# Side-chain swaps in a minibinder for a bacterial DUF4783 protein

Our target is a bacterial DUF4783 domain-containing protein.

Target sequence: MYNNIQFIVKRYSINLMLLIIMSINSSFINQENTIEKIKKAIEITSPREIINLLHDDYELNIENELINSNKNKTELVLKNFFDQQPLKTLNFIHEGEVNNEINYILAEYKTETSSYSIIIFIKKKFDNLKISRLIINKE

Starting minibinder: NDEGLSPGERRRKRRRLKRQAEAAIARVDFSPEDYEILLELIEENIADGKALGEEAAEQVAELYRKYGEDPRKKSMVKRLQDAISEELDAMN

In silico complex, binder last:
């Protein structure tokens, strides 16, 4: 009696797990694609691509200069940073979550002469992930 | 406990996820015995997801264990820890 029930549960458990995974994974797949877009924008050092990924209420903190919700200024500041500090090596050290609502990324941005930490916080806006904070500090 | 959500809001989110999983298995014609066992498996997977808030703290602790002897990376991890703390405070 138990053996027949356990066999049936094992068969249906595999099929049900696949259905649940498909139902849940569509959201996770979209999140991963957006996070990869953010990482790529940093990797190609594109101010335009970065500002297109910014949340409306974002904060940029670069070398202790704060910019809130001013995309034109942010694009110019990022362009100047990337021009003055050309990327040689980018290392994404860690990715994680805060409270299931905020993703974060820690990266090391190395130039010929310097090393910078980059910290990125990512929040949802209307089911889309956007950068809510971008923090760049010289190490 | 999710920092952007009250205990009541967190409980409501859990019930919503459970209802979504129940609707998915209801589309498959299971016996009553199989249905009960599958509901238990679904609840276990949803409950595991609820611990993610504490995982940020453990992730930072693991980064200190991994990079604590590299002064540059330790400084980067401290900056990350401080930034996460600011996010958690802002959620309150």
């Amino acid at each position: 009696m138990y053996n027949n029930i356990q066999f049936i549960v094992k068969r249906y458990s595999i099929n049900l797990m696949l259905l649940i995974i498909m139902s849940i994974n569509s959201s996770f797949i979209n999140q991963e694609n957006t996070i990869e877009k953010i990482k790529k924008a940093i990797e190609i050092t594109s101010p335009r691509e970065i500002i297109n990924l910014l949340h409306d209420d974002y904060e940029l903190n670069i070398e202790n200069e704060l910019i809130n919700s001013n995309k034109n200024k942010t694009e110019l500041v990022l362009k100047n940073f990337f021009d003055q500090q050309p990327l040689k090596t980018l290392n994404f050290i860690h990715e994680g979550e805060v409270n299931n609502e905020i993703n974060y990324i820690l990266a090391e941005y190395k130039t010929e002469t310097s090393s910078y930490s980059i910290i990125i916080f990512i929040k949802k806006k209307f089911d889309n992930l956007k950068i809510s904070r971008l923090i760049i500090n010289k190490e | 406990n999710d920092e952007g959500l009250s205990p009541g809001e967190r409980r409501r989110k859990r019930r919503r996820l459970k209802r979504q999983a129940e609707a998915a298995i209801a589309r498959v014609d299971f016996s009553p015995e199989d249905y009960e066992i599958l509901l238990e498996l679904i609840e276990e997977n949803i409950a595991d997801g609820k611990a993610l808030g504490e995982e940020a703290a453990e992730q930072v602790a693991e980064l200190y264990r991994k990079y604590g002897e590299d002064p540059r990376k330790k400084s980067m991890v401290k900056r990350l820890q401080d930034a996460i703390s600011e996010e958690l405070d802002a959620m309150n």

Every structure and binding effect here is inferred by computation, and none has been observed.

## Arg79Tyr

We begin with Arg79Tyr in the binder's third helix. The starting design has no reliable placement on the target, so we cannot say what the arginine touches. Per the model, the swap probably lowers affinity. The candidate is equally hard to place, leaving no contacts to explain why.

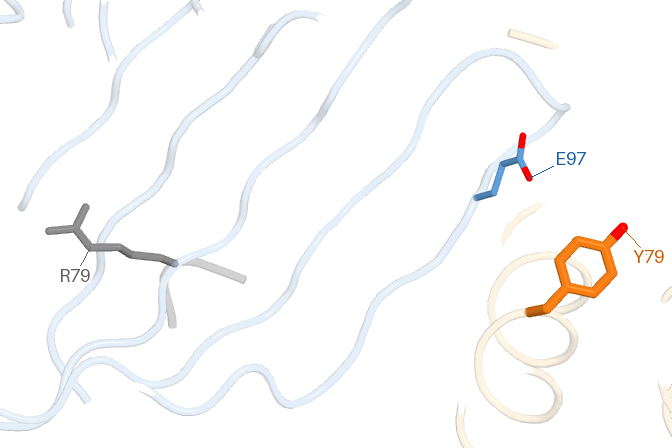
Arg79Tyr near target Glu97, with the old binder overlaid on the new pose, the old side chain gray, the new one orange and target residues blue. Throughout, dashed lines are the polar contacts of just the one model drawn; only those that persist from model to model count as bonds in the text.

## Ile84Val

On the same helix, Ile84Val trims a carbon from a residue with no assignable partners. Our model estimates that binding stays about the same. The placement remains uncertain, and we keep the starting design as the incumbent, our best so far.

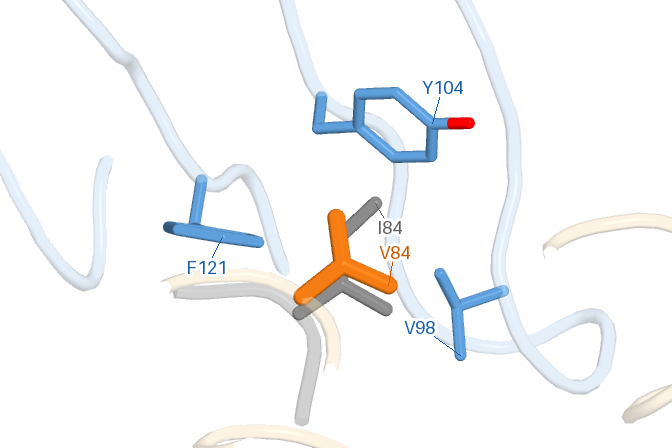
Ile84Val with target Val98, Tyr104 and Phe121.

## Ala56Arg, Leu80Ile and Leu88Phe

This candidate combines Ala56Arg in helix two with Leu80Ile and Leu88Phe in helix three, again without known contacts. Predicted affinity goes down. No dependable pose emerges, and we cannot single out a swap.

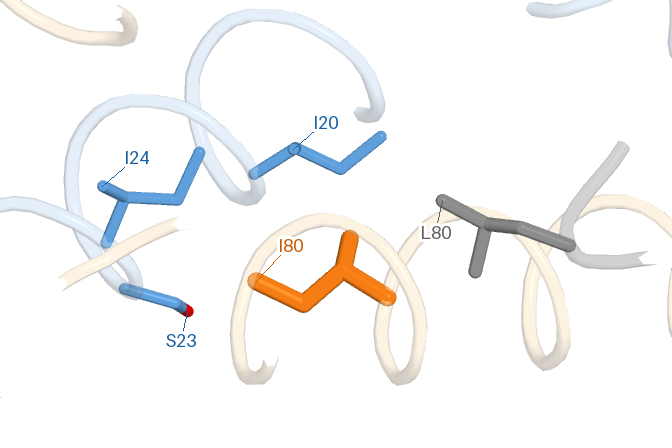
Leu80Ile with target Ile20, Ser23 and Ile24, the old binder overlaid on the new pose.

## Leu41Gln, Asn45Arg and Glu55Ala

Now take Leu41Gln, Asn45Arg and Glu55Ala, all in helix two and all without established partners. This variant is expected to gain affinity, and it becomes the incumbent. We can now place the binder, yet none of the new residues keeps hold of the target. The benefit may be indirect, and it belongs to the three together.

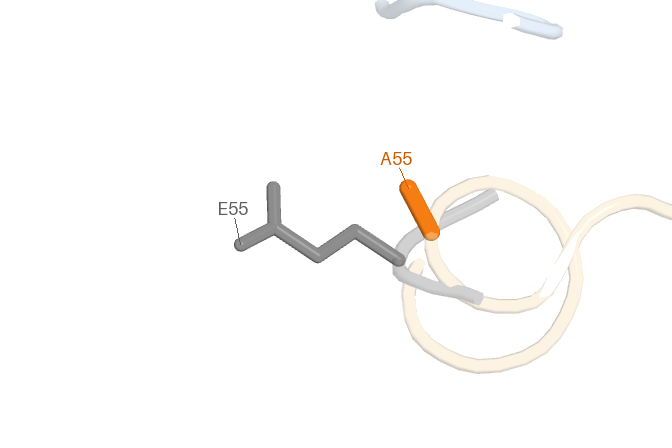
Glu55Ala, with no target residue close enough to draw.

## Leu63Met

Leu63Met changes a helix-two leucine that rests against the target's His94. In this binder, the swap is predicted to reduce binding. Methionine still reaches His94, but the pose moves. Perhaps leucine's branched shape seats the helix better than a longer, more flexible chain.

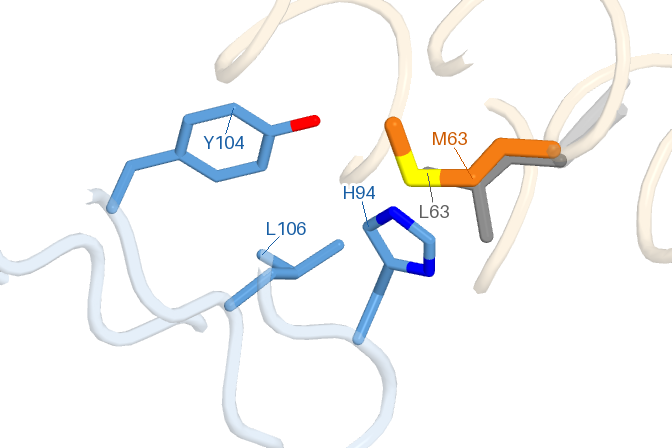
Leu63Met with target His94, Tyr104 and Leu106.

## Ala56Gly and Leu63Val

Next we pair Ala56Gly with Leu63Val. The alanine grazes target Glu97 and Val98, while the leucine leans on target His94. Per the model, the pair probably lowers affinity. The pose becomes uncertain. Glycine tends to loosen helices and valine has less reach than leucine, so either could contribute.

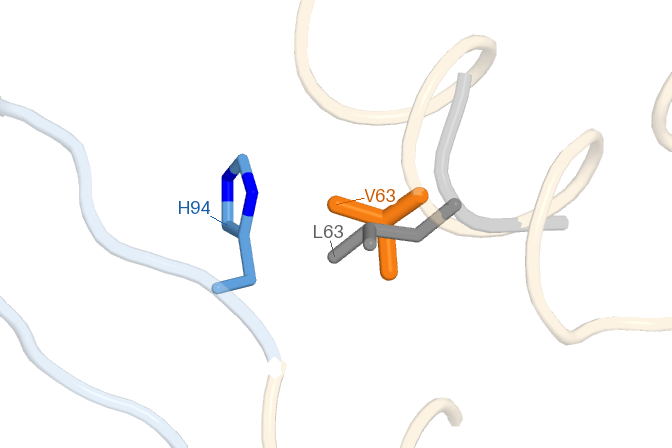
Leu63Val beside target His94.

## Glu87Trp

Consider Glu87Trp in helix three, where the glutamate lies against the target's Phe121 and forms a salt bridge with its Arg133. Our model estimates that binding is greatly diminished. The binder no longer settles in a clear position. Tryptophan offers plenty of nonpolar surface, but it cannot supply the negative charge that probably anchors this spot.

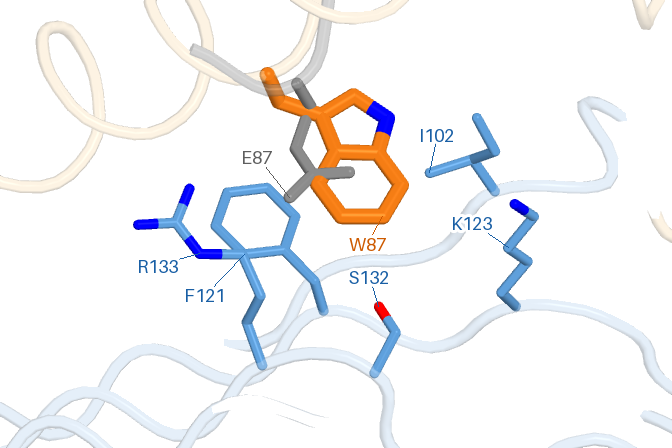
Glu87Trp with target Ile102, Phe121, Lys123, Ser132 and Arg133.

## Ser31Ile and Lys66Leu

Here are Ser31Ile, in a loop, and Lys66Leu, in helix two. Neither original residue makes lasting contact with the target. Predicted affinity goes up, and we carry both into a new incumbent. The replacements also stay off the target, so the contacts do not explain the gain.

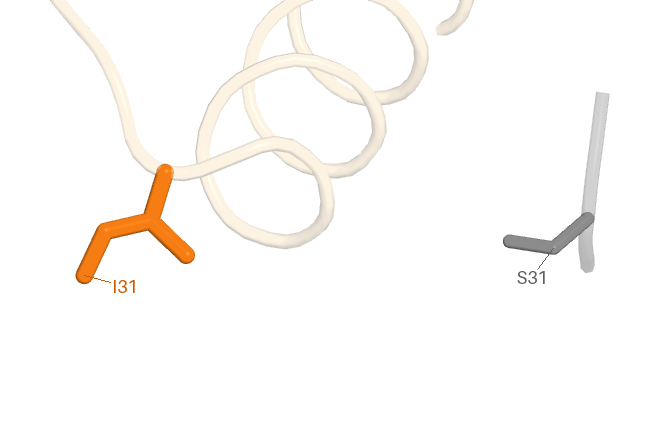
Ser31Ile, the old binder overlaid on the new pose, with no target residue near enough to show.

## Met76Glu and Glu87Ile

Met76Glu and Glu87Ile both fall in helix three. The methionine nestles among target Leu106, Glu108, Ser117 and Glu139, and the glutamate meets target Phe121 and Arg133. This variant is expected to lose much of its affinity. We lose a credible pose too. One swap puts an acid beside two target acids and the other removes a salt bridge, and either might be enough.

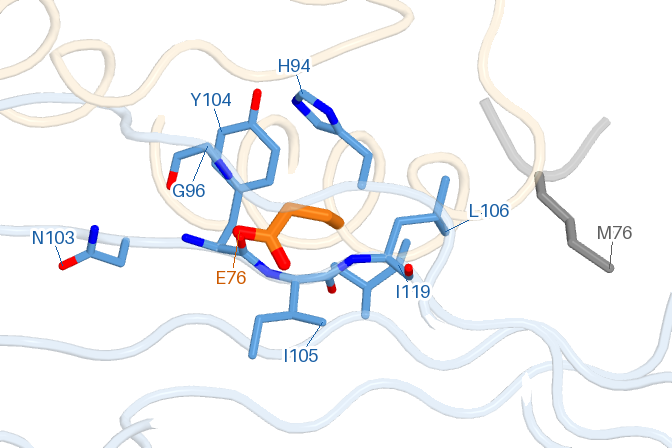
Met76Glu near target His94, Tyr104, Leu106 and Ile119, with the variant overlaid on the earlier pose.

## Tyr67Asp, Glu86Trp and Glu87Tyr

Now we make Tyr67Asp, Glu86Trp and Glu87Tyr together. The helix-two tyrosine touches target Ile93, both glutamates pair with target Arg133, and binder Glu87 also contacts target Phe121. In this binder, the combination is predicted to reduce binding sharply. Its placement is unresolved. Losing both partners for the arginine is a plausible cause, though losing the tyrosine ring may matter too.

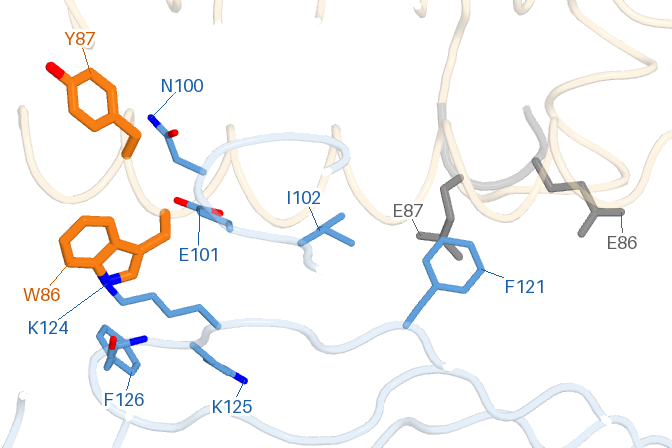
Glu86Trp and Glu87Tyr near target Glu101, Ile102, Phe121 and Lys124, with the variant overlaid on the earlier pose.

## Gln59Lys, Lys73Phe and Leu80Ile

Gln59Lys replaces a helix-two glutamine that hydrogen-bonds to the target's Glu97 backbone and Tyr104, and also leans on that tyrosine. With it come Lys73Phe, at a contact with target Ile93, and Leu80Ile, at contacts with target Tyr104, Leu106 and Ile119. Per the model, affinity probably falls steeply. No trustworthy pose remains. Lysine cannot accept hydrogen bonds as glutamine does, and isoleucine branches differently from leucine, but we cannot apportion the loss.

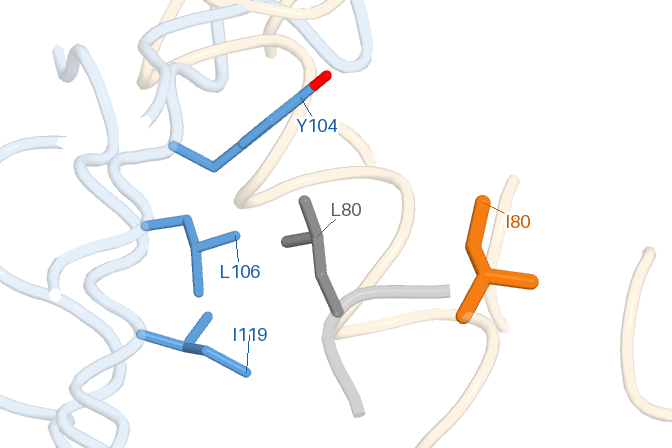
Leu80Ile with target Tyr104, Leu106 and Ile119, the variant overlaid on the earlier pose.

## Gln59Glu, Ser75Arg and Val77Phe

This candidate carries Gln59Glu, Ser75Arg and Val77Phe. The glutamine bonds to target Glu97 and Tyr104, the serine hydrogen-bonds to target Glu139, and the valine just brushes target Leu106. Our model estimates much weaker binding.

The new arginine lies along target Glu139, forming a salt bridge and a backbone hydrogen bond, and the phenylalanine meets target Ile93 and Leu106. But binder Glu59 disengages, the pose shifts, and binder Leu52 leaves target Asn99. The added contacts apparently do not make up for the disrupted ones.

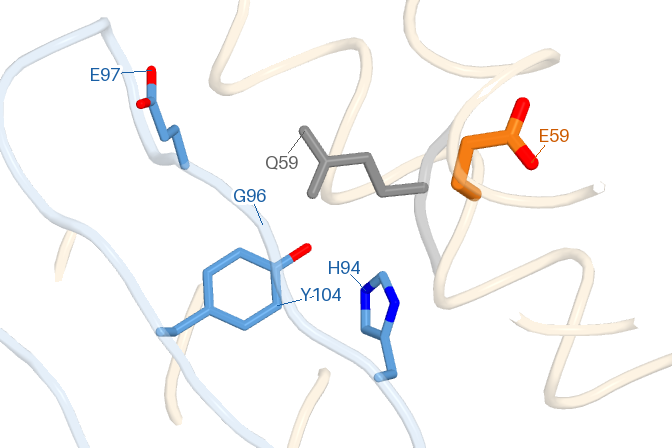
Gln59Glu with target His94, Gly96, Glu97 and Tyr104.

## Ala61Glu

Ala61Glu changes a helix-two residue that has no regular partner on the target. Predicted affinity goes up substantially, giving us a new incumbent.

The glutamate itself makes no lasting contact. Elsewhere, binder Leu52 picks up target Glu101, and binder Ala56 and Gln59 settle against target Val98. In exchange, binder Gln59 loses its bond to the target's Glu97 backbone, binder Arg72 leaves target Ser115, and binder Leu88 leaves target Val98. The swap may subtly reseat helix two, though the contacts do not show how.

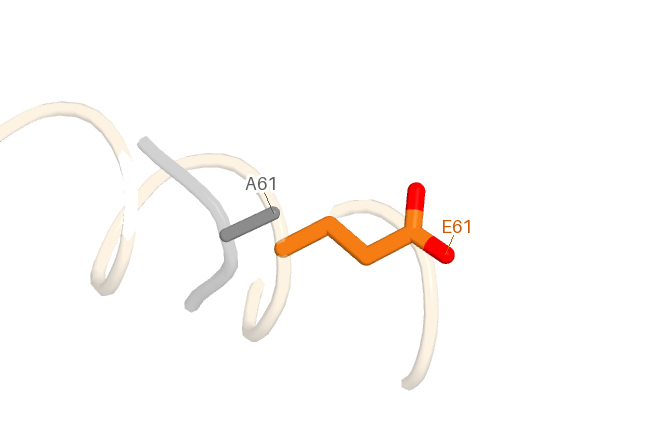
Ala61Glu, with no target residue within drawing range.

## Asp70Ser

Asp70Ser sits in the loop between helices two and three, where the aspartate does not engage the target. This variant is expected to lose a great deal of affinity.

Serine stays off the target too, but the pose shifts. Binder Ile84 and Leu88 gain target Val98, while binder Leu52, Gln59 and Tyr67 lose, respectively, contact with target Glu101, contact with target Val98 and a bond to the target's Ile93 backbone. Aspartate may help set the turn that aligns the two helices.

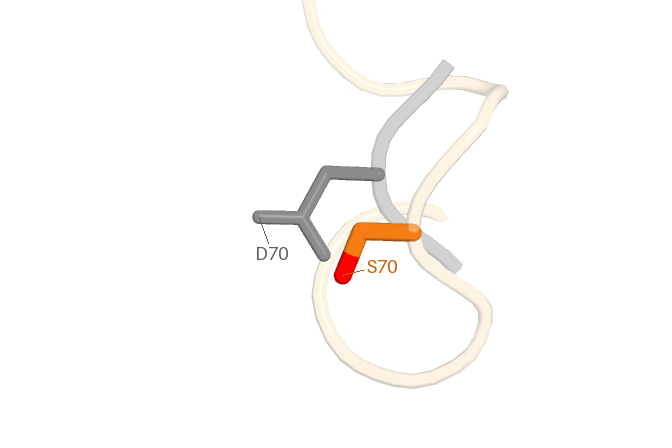
Asp70Ser, with no target residue close enough to draw.

## Asp34Leu and Lys73His

Next come Asp34Leu, at a helix-two position without a steady target partner, and Lys73His, where helix three skims target Ile93. In this binder, the pair is predicted to cut binding severely. The pose is no longer dependable, and such sparse original contacts do not explain why.

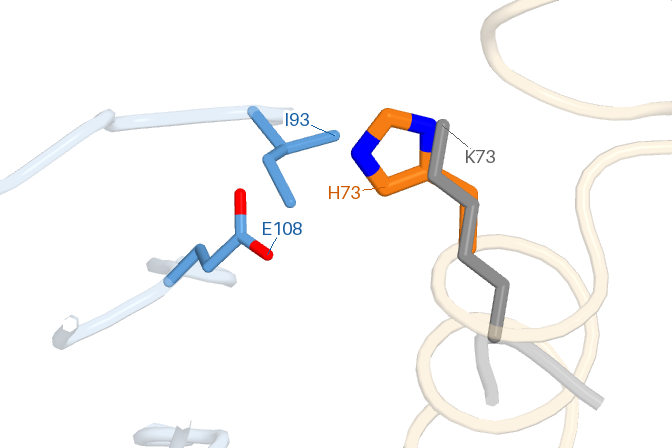
Lys73His with target Ile93 and Glu108.

## Leu63Met and Met76Tyr

We revisit Leu63Met, at the contact with target His94, alongside Met76Tyr, at the site formed by target Leu106, Glu108, Ser117 and Glu139. Per the model, affinity probably drops a long way. The binder cannot be placed with confidence. Leu63Met was already unfavorable alone, and a rigid ring may fit poorly where a flexible methionine lay.

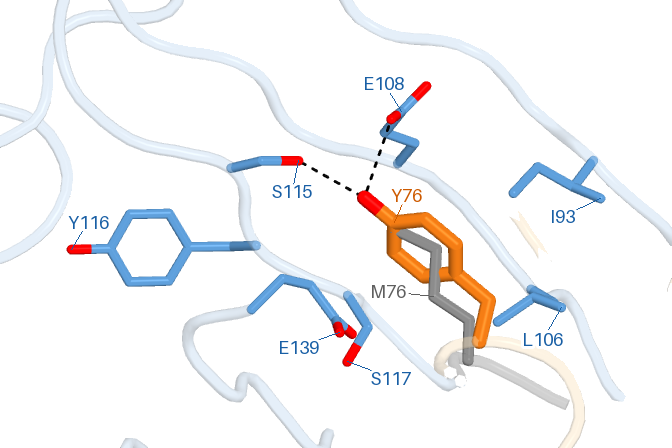
Met76Tyr with target Leu106, Glu108, Ser117 and Glu139 among its neighbors.

## Arg79Tyr and Ile84Val

Arg79Tyr and Ile84Val return, now together. In this incumbent, the arginine touches target Asn137 and Glu139, forms a salt bridge with the latter, and hydrogen-bonds to the target's Lys138 backbone. The isoleucine lies against target Tyr104 and Phe121.

Our model estimates a large loss of binding, and the pose becomes unclear. Removing the arginine's charge is a likely contributor. Ile84Val looked neutral earlier, but in a binder we could not place, so it may still cost something here.

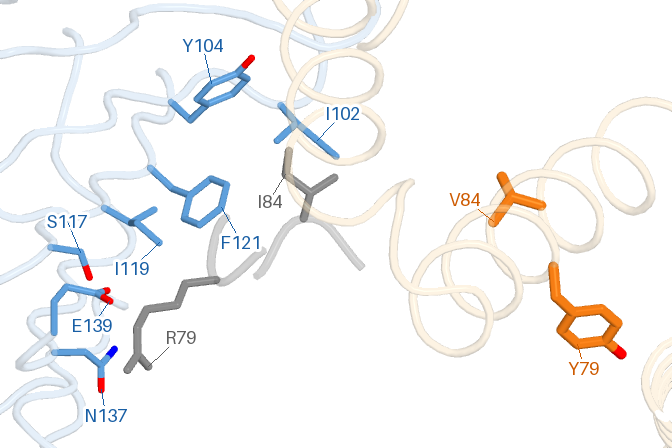
Arg79Tyr and Ile84Val near target Tyr104, Phe121, Asn137 and Glu139, with the variant overlaid on the earlier pose.

## Val77His

Val77His alters a helix-three valine that only lightly contacts target Leu106. Predicted affinity goes down steeply. No well-defined pose survives. As with phenylalanine earlier, a ring may be too bulky for this spot.

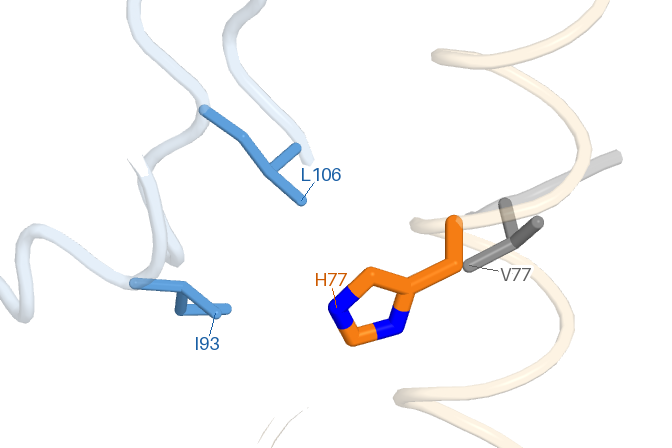
Val77His with target Ile93 and Leu106.

## Pro32Ile and Val77His

Here Val77His, again beside target Leu106, is joined by Pro32Ile at the start of helix two, where the proline has no lasting target contact. This variant is expected to bind far more weakly than the incumbent. Its placement is uncertain too. The histidine alone was similarly costly, so we learn little about the proline.

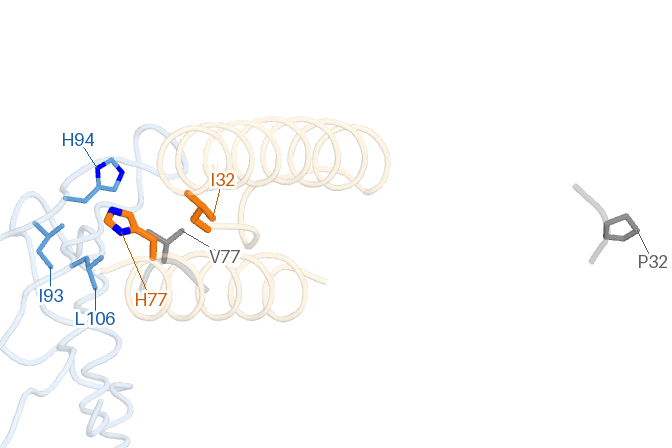
Val77His and Pro32Ile, with target Ile93, His94 and Leu106.

## What this target wants from a binder

Our best design carries Ser31Ile, Leu41Gln, Asn45Arg, Glu55Ala, Ala61Glu and Lys66Leu. It has a confidently modelled interface and is predicted to bind far better than the start.

Its sequence: NDEGLSPGERRRKRRRLKRQAEAAIARVDFIPEDYEILLEQIEERIADGKALGEAAAEQVEELYRLYGEDPRKKSMVKRLQDAISEELDAMN

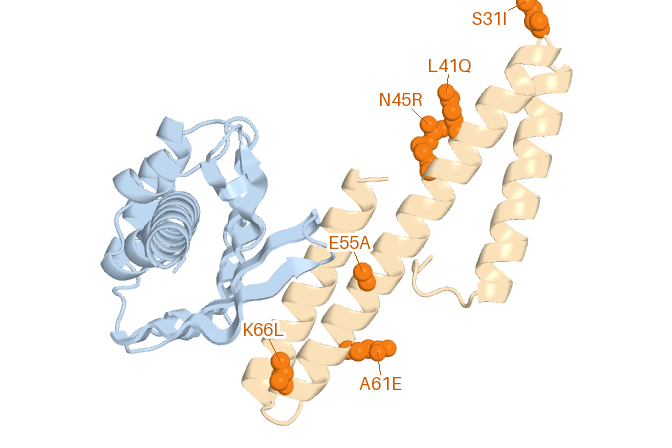
The whole final complex, with the target pale blue, the binder pale orange and side chains that differ from the start as orange spheres.

The predictions favor two helices laid across the target's strands. On helix two, they favor nonpolar Leu52 and small Ala56 at target Val98, a neutral amide at Gln59 for target Tyr104, Leu63 against target His94, and Tyr67 hydrogen-bonding to target Ile93 and His94.

On helix three, the favored core is nonpolar: binder Met76, Leu80, Ala83, Ile84, Leu88 and Met91 cover target Ile102, Tyr104, Leu106, Ile119 and Phe121. Complementary polar groups flank it. Binder Arg72 meets target Glu108, binder Ser75 and Arg79 meet target Glu139, and binder Glu86 and Glu87 meet target Arg133. Many of these positions were changed only in groups or not at all, so their individual roles remain inferences.

The predictions argue against removing the charge at binder position 79 or 87, putting a ring at 77, reshaping Leu63, or trading loop residue Asp70 for serine. They also favor attention to positions outside the interface, since none of the six retained swaps steadily touches the target.